Client: My target is a bacterial diguanylate cyclase: MPEAIKQKRMLRLVKSTNAIKSEQKPMIDSEDYYKQVERYAEQIRNTSNADEIIGILDIVLSETRGLRFSDEVFAAQEQVKRAEQKIESLKSELEQLRGLVQTDQMTGAFNRRGLEDIFKREAARADRNAQSLGVILVDLDNFKQINDNFGHQYGDSVLINLVTVAKETLRPSDIVARFGGEEFVILLPDVEMQDALTIIQRIQNNLTKSFSIQSDSKTLPITFSAGVALRSFGEHQNSVLSRADKALYQAKRTGKNRAIPALI

My starting design is a nanobody: QVQLVESGGGLVQAGGSLRLSCGASGTSSIFIWMGWYRQASGKQRELVASIIEGGVALYADSVKGRFTISRDNAKNTVYLQMNSLKPEDTAVYYCKALQNLLGIVFDYWGQGTQVTVSS

Structure prediction before any mutation:
């Protein structure tokens, strides 16, 4: 760098009362810069030396670039900050919309769509870890009779109680989904058949304590029937649900209020 | 932001009565479902009574005929009237509420109130 350029930077510093503070280029306030340019313009008007005029113009260009780069960096940093805030807001909104799309609005269980996504994730995890995935298909016993004899609001209360009791009995890693009007699917990561049967029996016991409903001079306990299947390596959702459904059918045929393990 | 606060617990002699209250703050929305759980020492928490927005109540067999759940939707408050209390009713009683907010169901728990029934 020519010595004349360094000297011209020093000349700017000498003529400016707020020019230099540190060892490096300080940021110059836009209002101060405008006043500096006016001072340089007066210096140019009062000189007849072409080399001196060129030197002053070099200083002005250097300071203009410095100011411009600093303002551009600050503006870019503010734009990045605003963009990050917007991205975070959109992520929050997407999570809310995803919850609305994947959950049942009455019970808070996952819906059928949410179950599909979760099953894919849990099945892949089970295959990676050489583990079983318990799949339980649950159907409320006599649900039509409850609605017919006591009204739809009683049916709704029973559905909500089933999900609430199930969630309190299950572990955080376990999944409850509403598959149909009175049908639910429970996913149990990393369980054996005996564990799955024990868990579903505990849910049944906790639910049955809740209420019995009188219908046609008889008391109708709130119970469910279940089919329990262990997913095999690579088994598709439809296959394991079909096996659980066959076991559920047997539970209903053999007296209801029971869980039947599925055949291979 | 939603908070449930239970009150009305205490010590009572067998055959006596208590009335539990659970007030909600931090929302003006009506809960779609409210319920009372209890947890005796060394036991799992169990649902003993529930009530939906429309007023339909369900009771556990162990409390049926002795306990009455009710709600005041204007105050977002649920009550549990407990009559003919037995030593087996001794537990911490928890309020739970479900809220449907924009199509998503959120659950909230109270901190619990102790009920002790002496023989």

How does it sit on the target?

Consultant: All structures and binding changes here are computed predictions, not laboratory measurements. Numbering runs sequentially along each chain, without an antibody scheme.

The nanobody's W33, S50, I52, V56 and L58 lie along a target helix spanning Q153 to E168, and its K96 forms a salt bridge with that E168. On one side, binder Y59 and D61 make backbone hydrogen bonds with target K209 to F211. Elsewhere, CDR3 reaches target residues between Q96 and G108.

Client: Binder L58, in CDR2, rests against target S157, V158 and F211. How does L58I fare compared with the start?

Consultant: It is predicted to fare far worse, with no reliable binding position. Isoleucine is just as hydrophobic, but it branches nearer the backbone, so shape probably matters here.

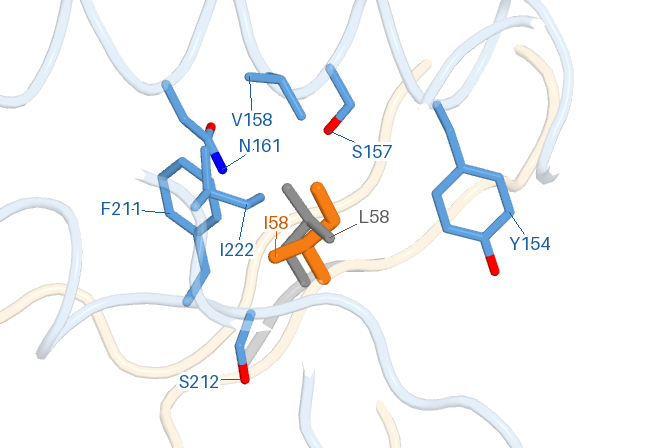
L58I, with the old side chain gray, the new one orange and target residues blue, including S157, V158 and F211. Throughout, dashed lines are the polar contacts of just the one model drawn; the text counts only contacts that most of the models share.

Client: Binder W33, in CDR1, covers target I160 and T164 and hydrogen-bonds to N161. True or false: W33N strengthens binding.

Consultant: False; predicted binding gets far weaker, and the nanobody's placement becomes uncertain. Asparagine can form hydrogen bonds, but probably cannot replace the broad indole surface.

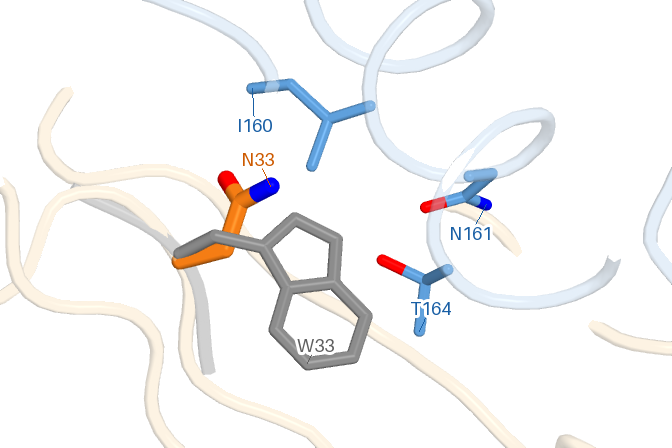
W33N, laid onto the earlier design's pose, beside target I160, N161 and T164.

Client: Binder A57, in CDR2, grazes target Y154, while I104, in CDR3, contacts target Q96, G99 and L100. Does A57D with I104A strengthen, weaken or preserve binding?

Consultant: It weakens it greatly, by this estimate, leaving no dependable complex. The added charge or the lost hydrophobic contact could be responsible; this mutant cannot separate them.

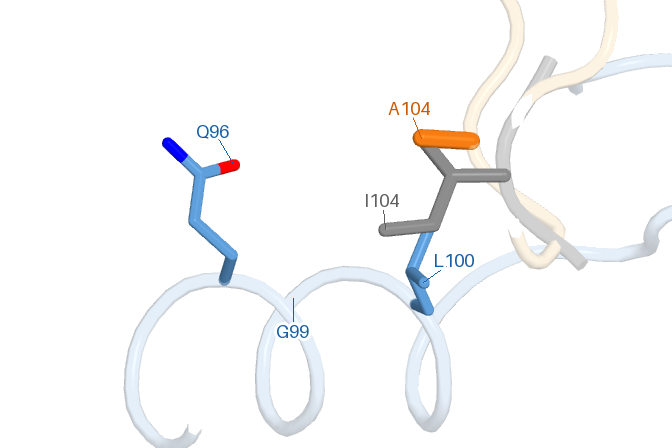
I104A beside target Q96, G99 and L100.

Client: Back to the leucine against target S157, V158 and F211. After L58F, does the binder attach better?

Consultant: No, it is expected to attach far less well, and no convincing arrangement emerges. Since both isoleucine and phenylalanine do badly, this site seems to need leucine's particular shape.

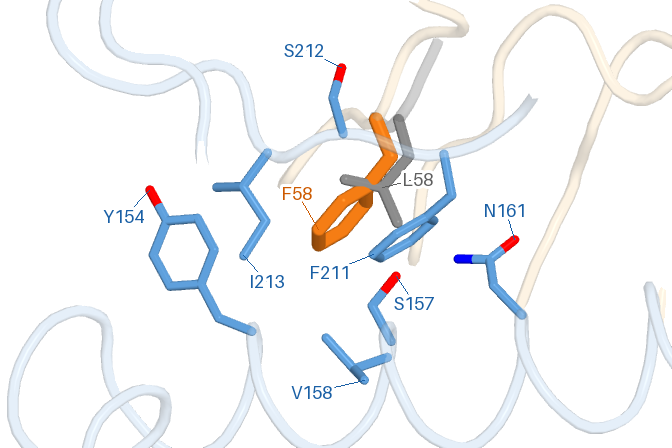
L58F among target residues including S157, V158, N161 and F211.

Client: W33L replaces the ring over target I160, N161 and T164. N100H, in CDR3, replaces a residue that hydrogen-bonds to the backbone of target Q105. Does the pair leave binding unchanged?

Consultant: No, predicted binding goes down sharply, with no trustworthy placement. Given W33N, I suspect the lost tryptophan, though N100H may contribute. The start remains the best design so far.

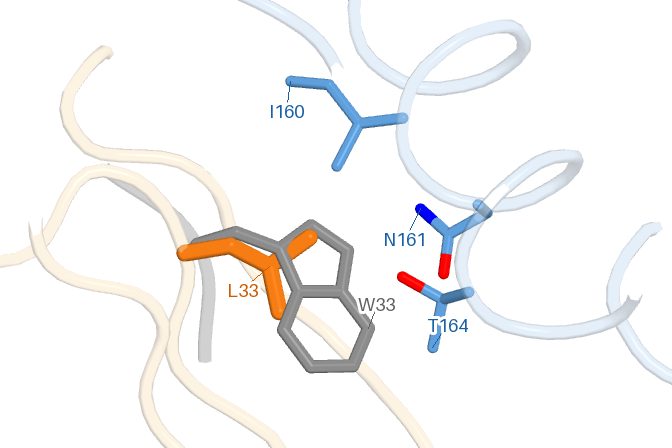
W33L beside target I160, N161 and T164.

Client: Binder V56, in CDR2, leans on target Q153 and Y154, and L98, in CDR3, only brushes target I160 and T164. How does V56G with L98K fare?

Consultant: It fares better in the prediction and becomes the best design so far. The G56 backbone hydrogen-bonds to target S157, and K98 lies against target T164. Binder Y37 gains a hydrogen bond to target E168, while binder K96 and W109 lose their packing against target T164 and E168, respectively. Glycine may let CDR2 approach the helix more closely, but this mutant alone cannot assign the credit.

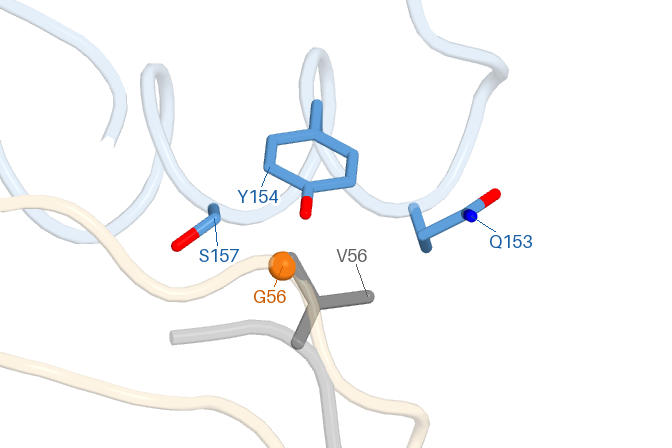
V56G beside target Q153, Y154 and S157.

Client: In that design's CDR1, I32 skims target Q105 and M106, and W33 still meets target I160, N161 and T164. True or false: I32Q with W33Q strengthens binding.

Consultant: False; computed binding gets much weaker, and the binder has no clear docking position. I32Q may share the blame, but every mutant lacking W33 has done badly, which points to the ring.

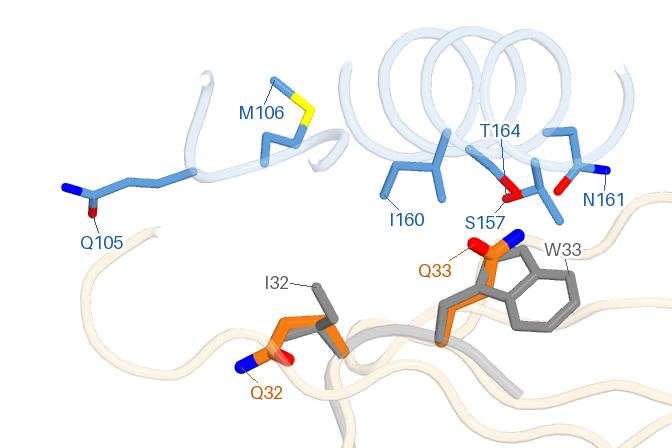
W33Q and I32Q, laid onto the earlier design's pose, near target Q105, M106, I160, N161 and T164.

Client: Binder Y59, in CDR2, now makes only faint contact with target S210, F211 and S212. What is your best estimate for Y59I?

Consultant: It strengthens binding, by this estimate, and is carried forward. I59 forms a backbone-to-backbone hydrogen bond with target S212 and nestles against S212 and Q214. Binder A57 gains backbone pairing and packing with target Q214, and binder K64 meets target S212. Isoleucine favors an extended backbone, which may help the two segments pair like strands.

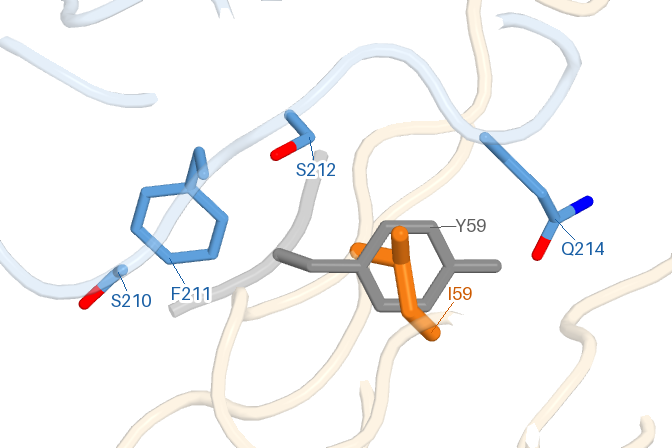
Y59I beside target S210, F211, S212 and Q214.

Client: I59V shortens that residue beside target S212 and Q214. G103N changes a CDR3 glycine that just reaches target L100, T103 and Q105. With both, does the binder attach better?

Consultant: No, it is predicted to attach about as before, so neither is kept. V59 retains the backbone bond but loses packing against target S212. N103 gains a backbone hydrogen bond to target T103 and contact with Q105. These changes may cancel, or each may matter little.

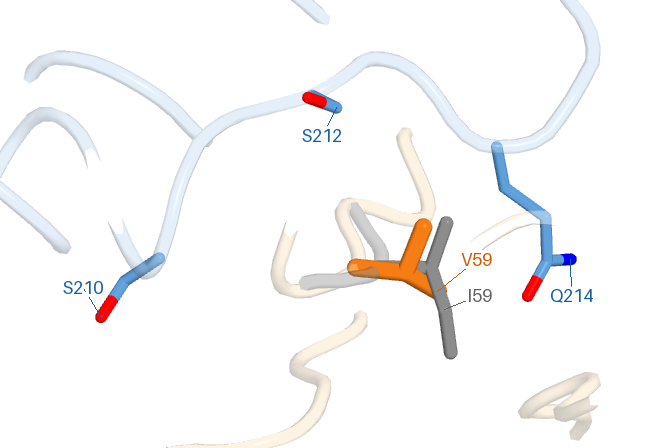
I59V beside target S210, S212 and Q214.

Client: Binder I52, in CDR2, sits against target Q153 and S157. Does I52R leave binding unchanged?

Consultant: No, modelled binding drops steeply, and the complex becomes uncertain. A long, charged arginine is probably hard to accommodate so close to the helix.

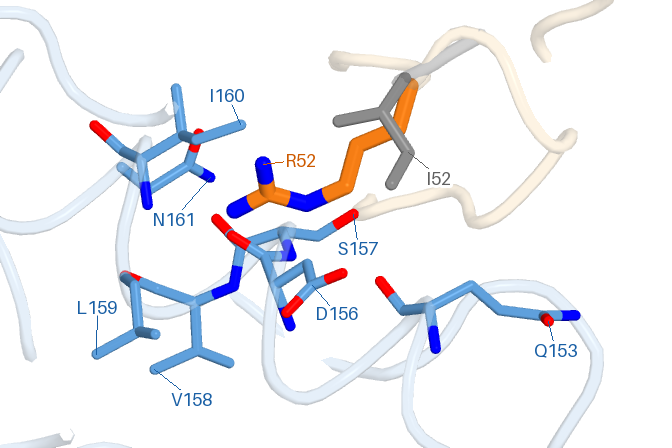
I52R, laid onto the earlier design's pose, near target Q153, D156, S157 and I160.

Client: Binder I104 currently touches target Q96 and L100. How does I104G fare against the best design so far?

Consultant: It is predicted to fare better, and is kept. G104 only grazes target T103 and Q105, but neighboring binder V105 gains packing against Q105. Glycine may free CDR3 to settle more comfortably. A large side chain seems dispensable here, which casts suspicion on A57D in the earlier pair, although alanine need not behave like glycine.

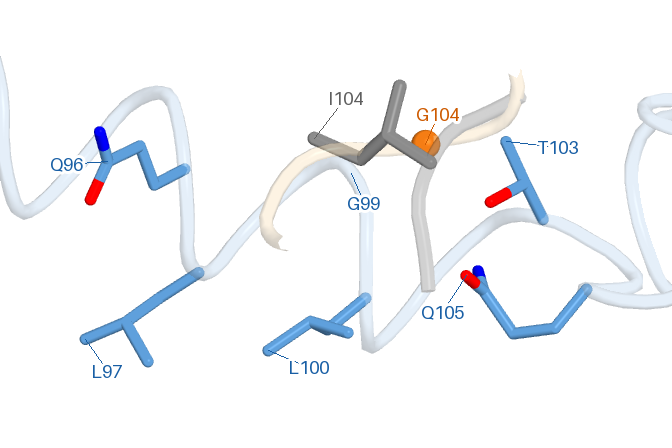
I104G near target Q96, L100, T103 and Q105.

Client: Binder G54, in CDR2, has only a glancing contact with target Q153. True or false: G54Q strengthens binding.

Consultant: False; predicted binding is essentially unchanged, so glycine stays. Glutamine hardly engages target Q153 either, suggesting that this position lies at the rim of the interface.

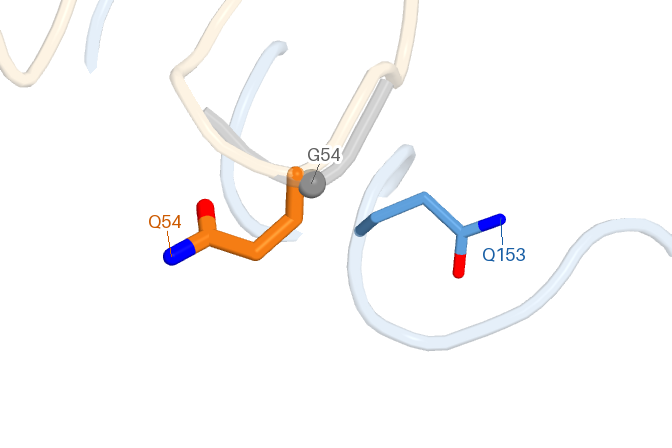
G54Q beside target Q153.

Client: Binder K98 now lies across target I160 and T164. Does K98Y strengthen, weaken or preserve binding?

Consultant: It weakens it greatly, by this estimate. Tyrosine hydrogen-bonds to the backbone of target Q105, M106 and G108 and presses against the latter two, while binder V105 loses its packing with Q105. The ring may be intruding where CDR3 otherwise meets that loop, at a cost the new bonds do not repay.

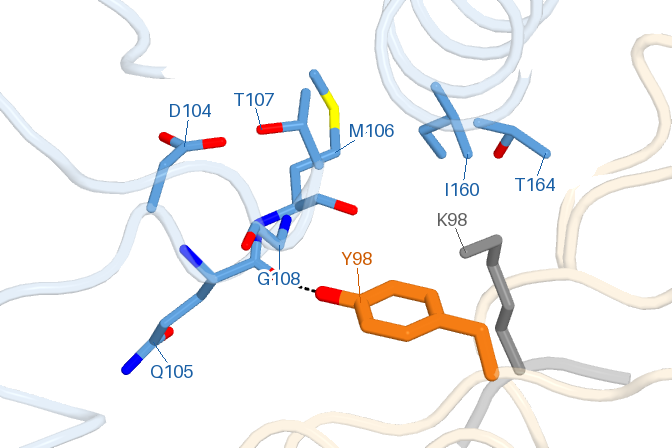
K98Y among target residues including Q105, M106, G108, I160 and T164.

Client: The backbone of binder G56 hydrogen-bonds to target S157. After the reversal G56V, does the binder attach better?

Consultant: No, it is expected to attach far less well. Valine regains contact with target Q153 and Y154, but the S157 bond disappears. This mutant isolates position 56 and supports glycine, probably because it permits a close backbone approach.

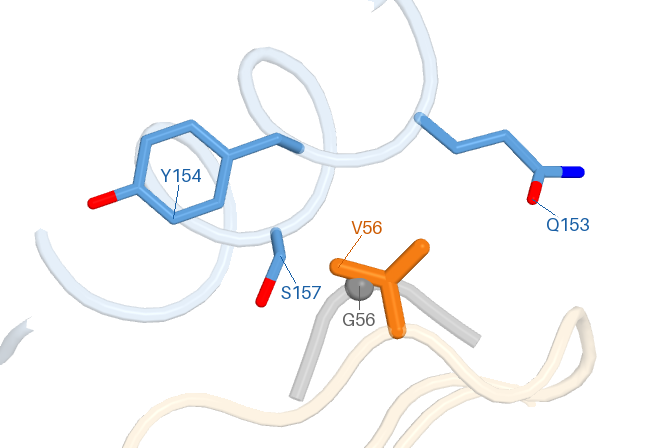
G56V beside target Q153, Y154 and S157.

Client: Binder I59 pairs with the backbone of target S212 and touches S212 and Q214, while binder N100 bonds to the backbone of target Q105. Does I59R with N100Y leave binding unchanged?

Consultant: No, predicted binding goes down, so neither is kept. R59 retains the backbone pairing and adds hydrogen bonds to target S212 and S217. Y100 rests against target L100 and Q105 but lacks asparagine's hydrogen bond, and binder K64 loses its bonds to the backbone of target I213 and D216. The losses plausibly outweigh the gains, though either mutation could be responsible.

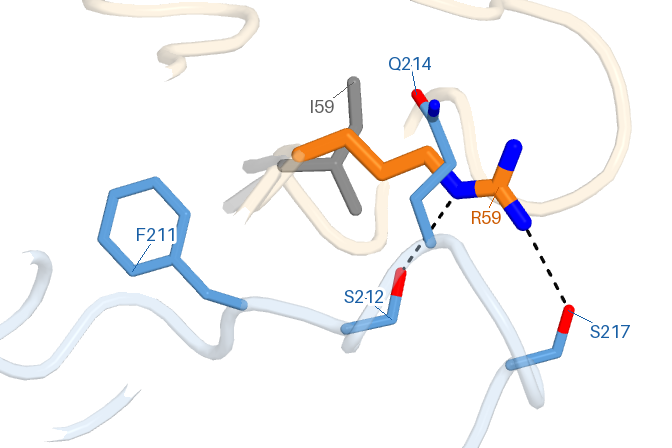
I59R beside target F211, S212, Q214 and S217.

Client: Which design is best overall?

Consultant: The one carrying V56G, Y59I, L98K and I104G. It is predicted to bind far better than the start, with a confidently modelled interface. Its sequence is: QVQLVESGGGLVQAGGSLRLSCGASGTSSIFIWMGWYRQASGKQRELVASIIEGGGALIADSVKGRFTISRDNAKNTVYLQMNSLKPEDTAVYYCKAKQNLLGGVFDYWGQGTQVTVSS

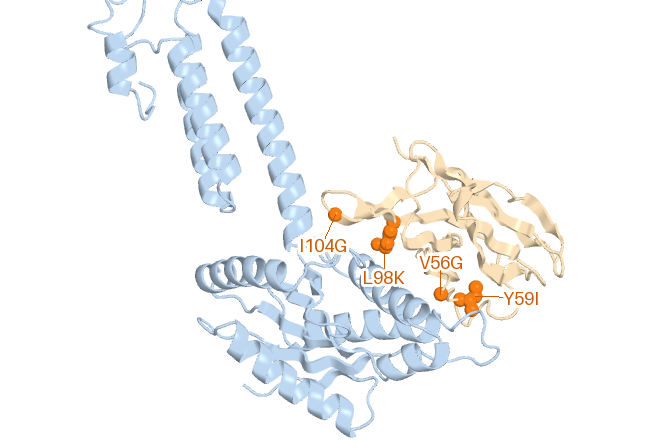
The final complex, with the target pale blue, the binder pale orange and side chains that differ from the start as orange spheres.

Client: What does this target want from a binder?

Consultant: Along the target helix, the predictions favor closely fitted hydrophobic side chains: binder W33 over I160 and T164 with a hydrogen bond to N161, binder I52 against Q153 and S157, and binder L58 between V158 and F211. Binder S50 also bonds to target N161, and binder Y37 and K96 hold target E168, though these positions are untested.

They also favor backbone contact. That means glycine at binder position 56 beside target S157, and a beta-branched residue at 59, isoleucine or perhaps valine, along target S212 to Q214. In CDR3, they favor glycine at 104 and lysine over tyrosine at 98, with N100 retained against target Q105.

They argue against replacing binder W33, reshaping L58, putting arginine at 52 or restoring valine at 56. Extra contacts alone are a poor guide: here, mutants that add hydrogen bonds while disturbing their neighbors' contacts can be predicted to bind less well.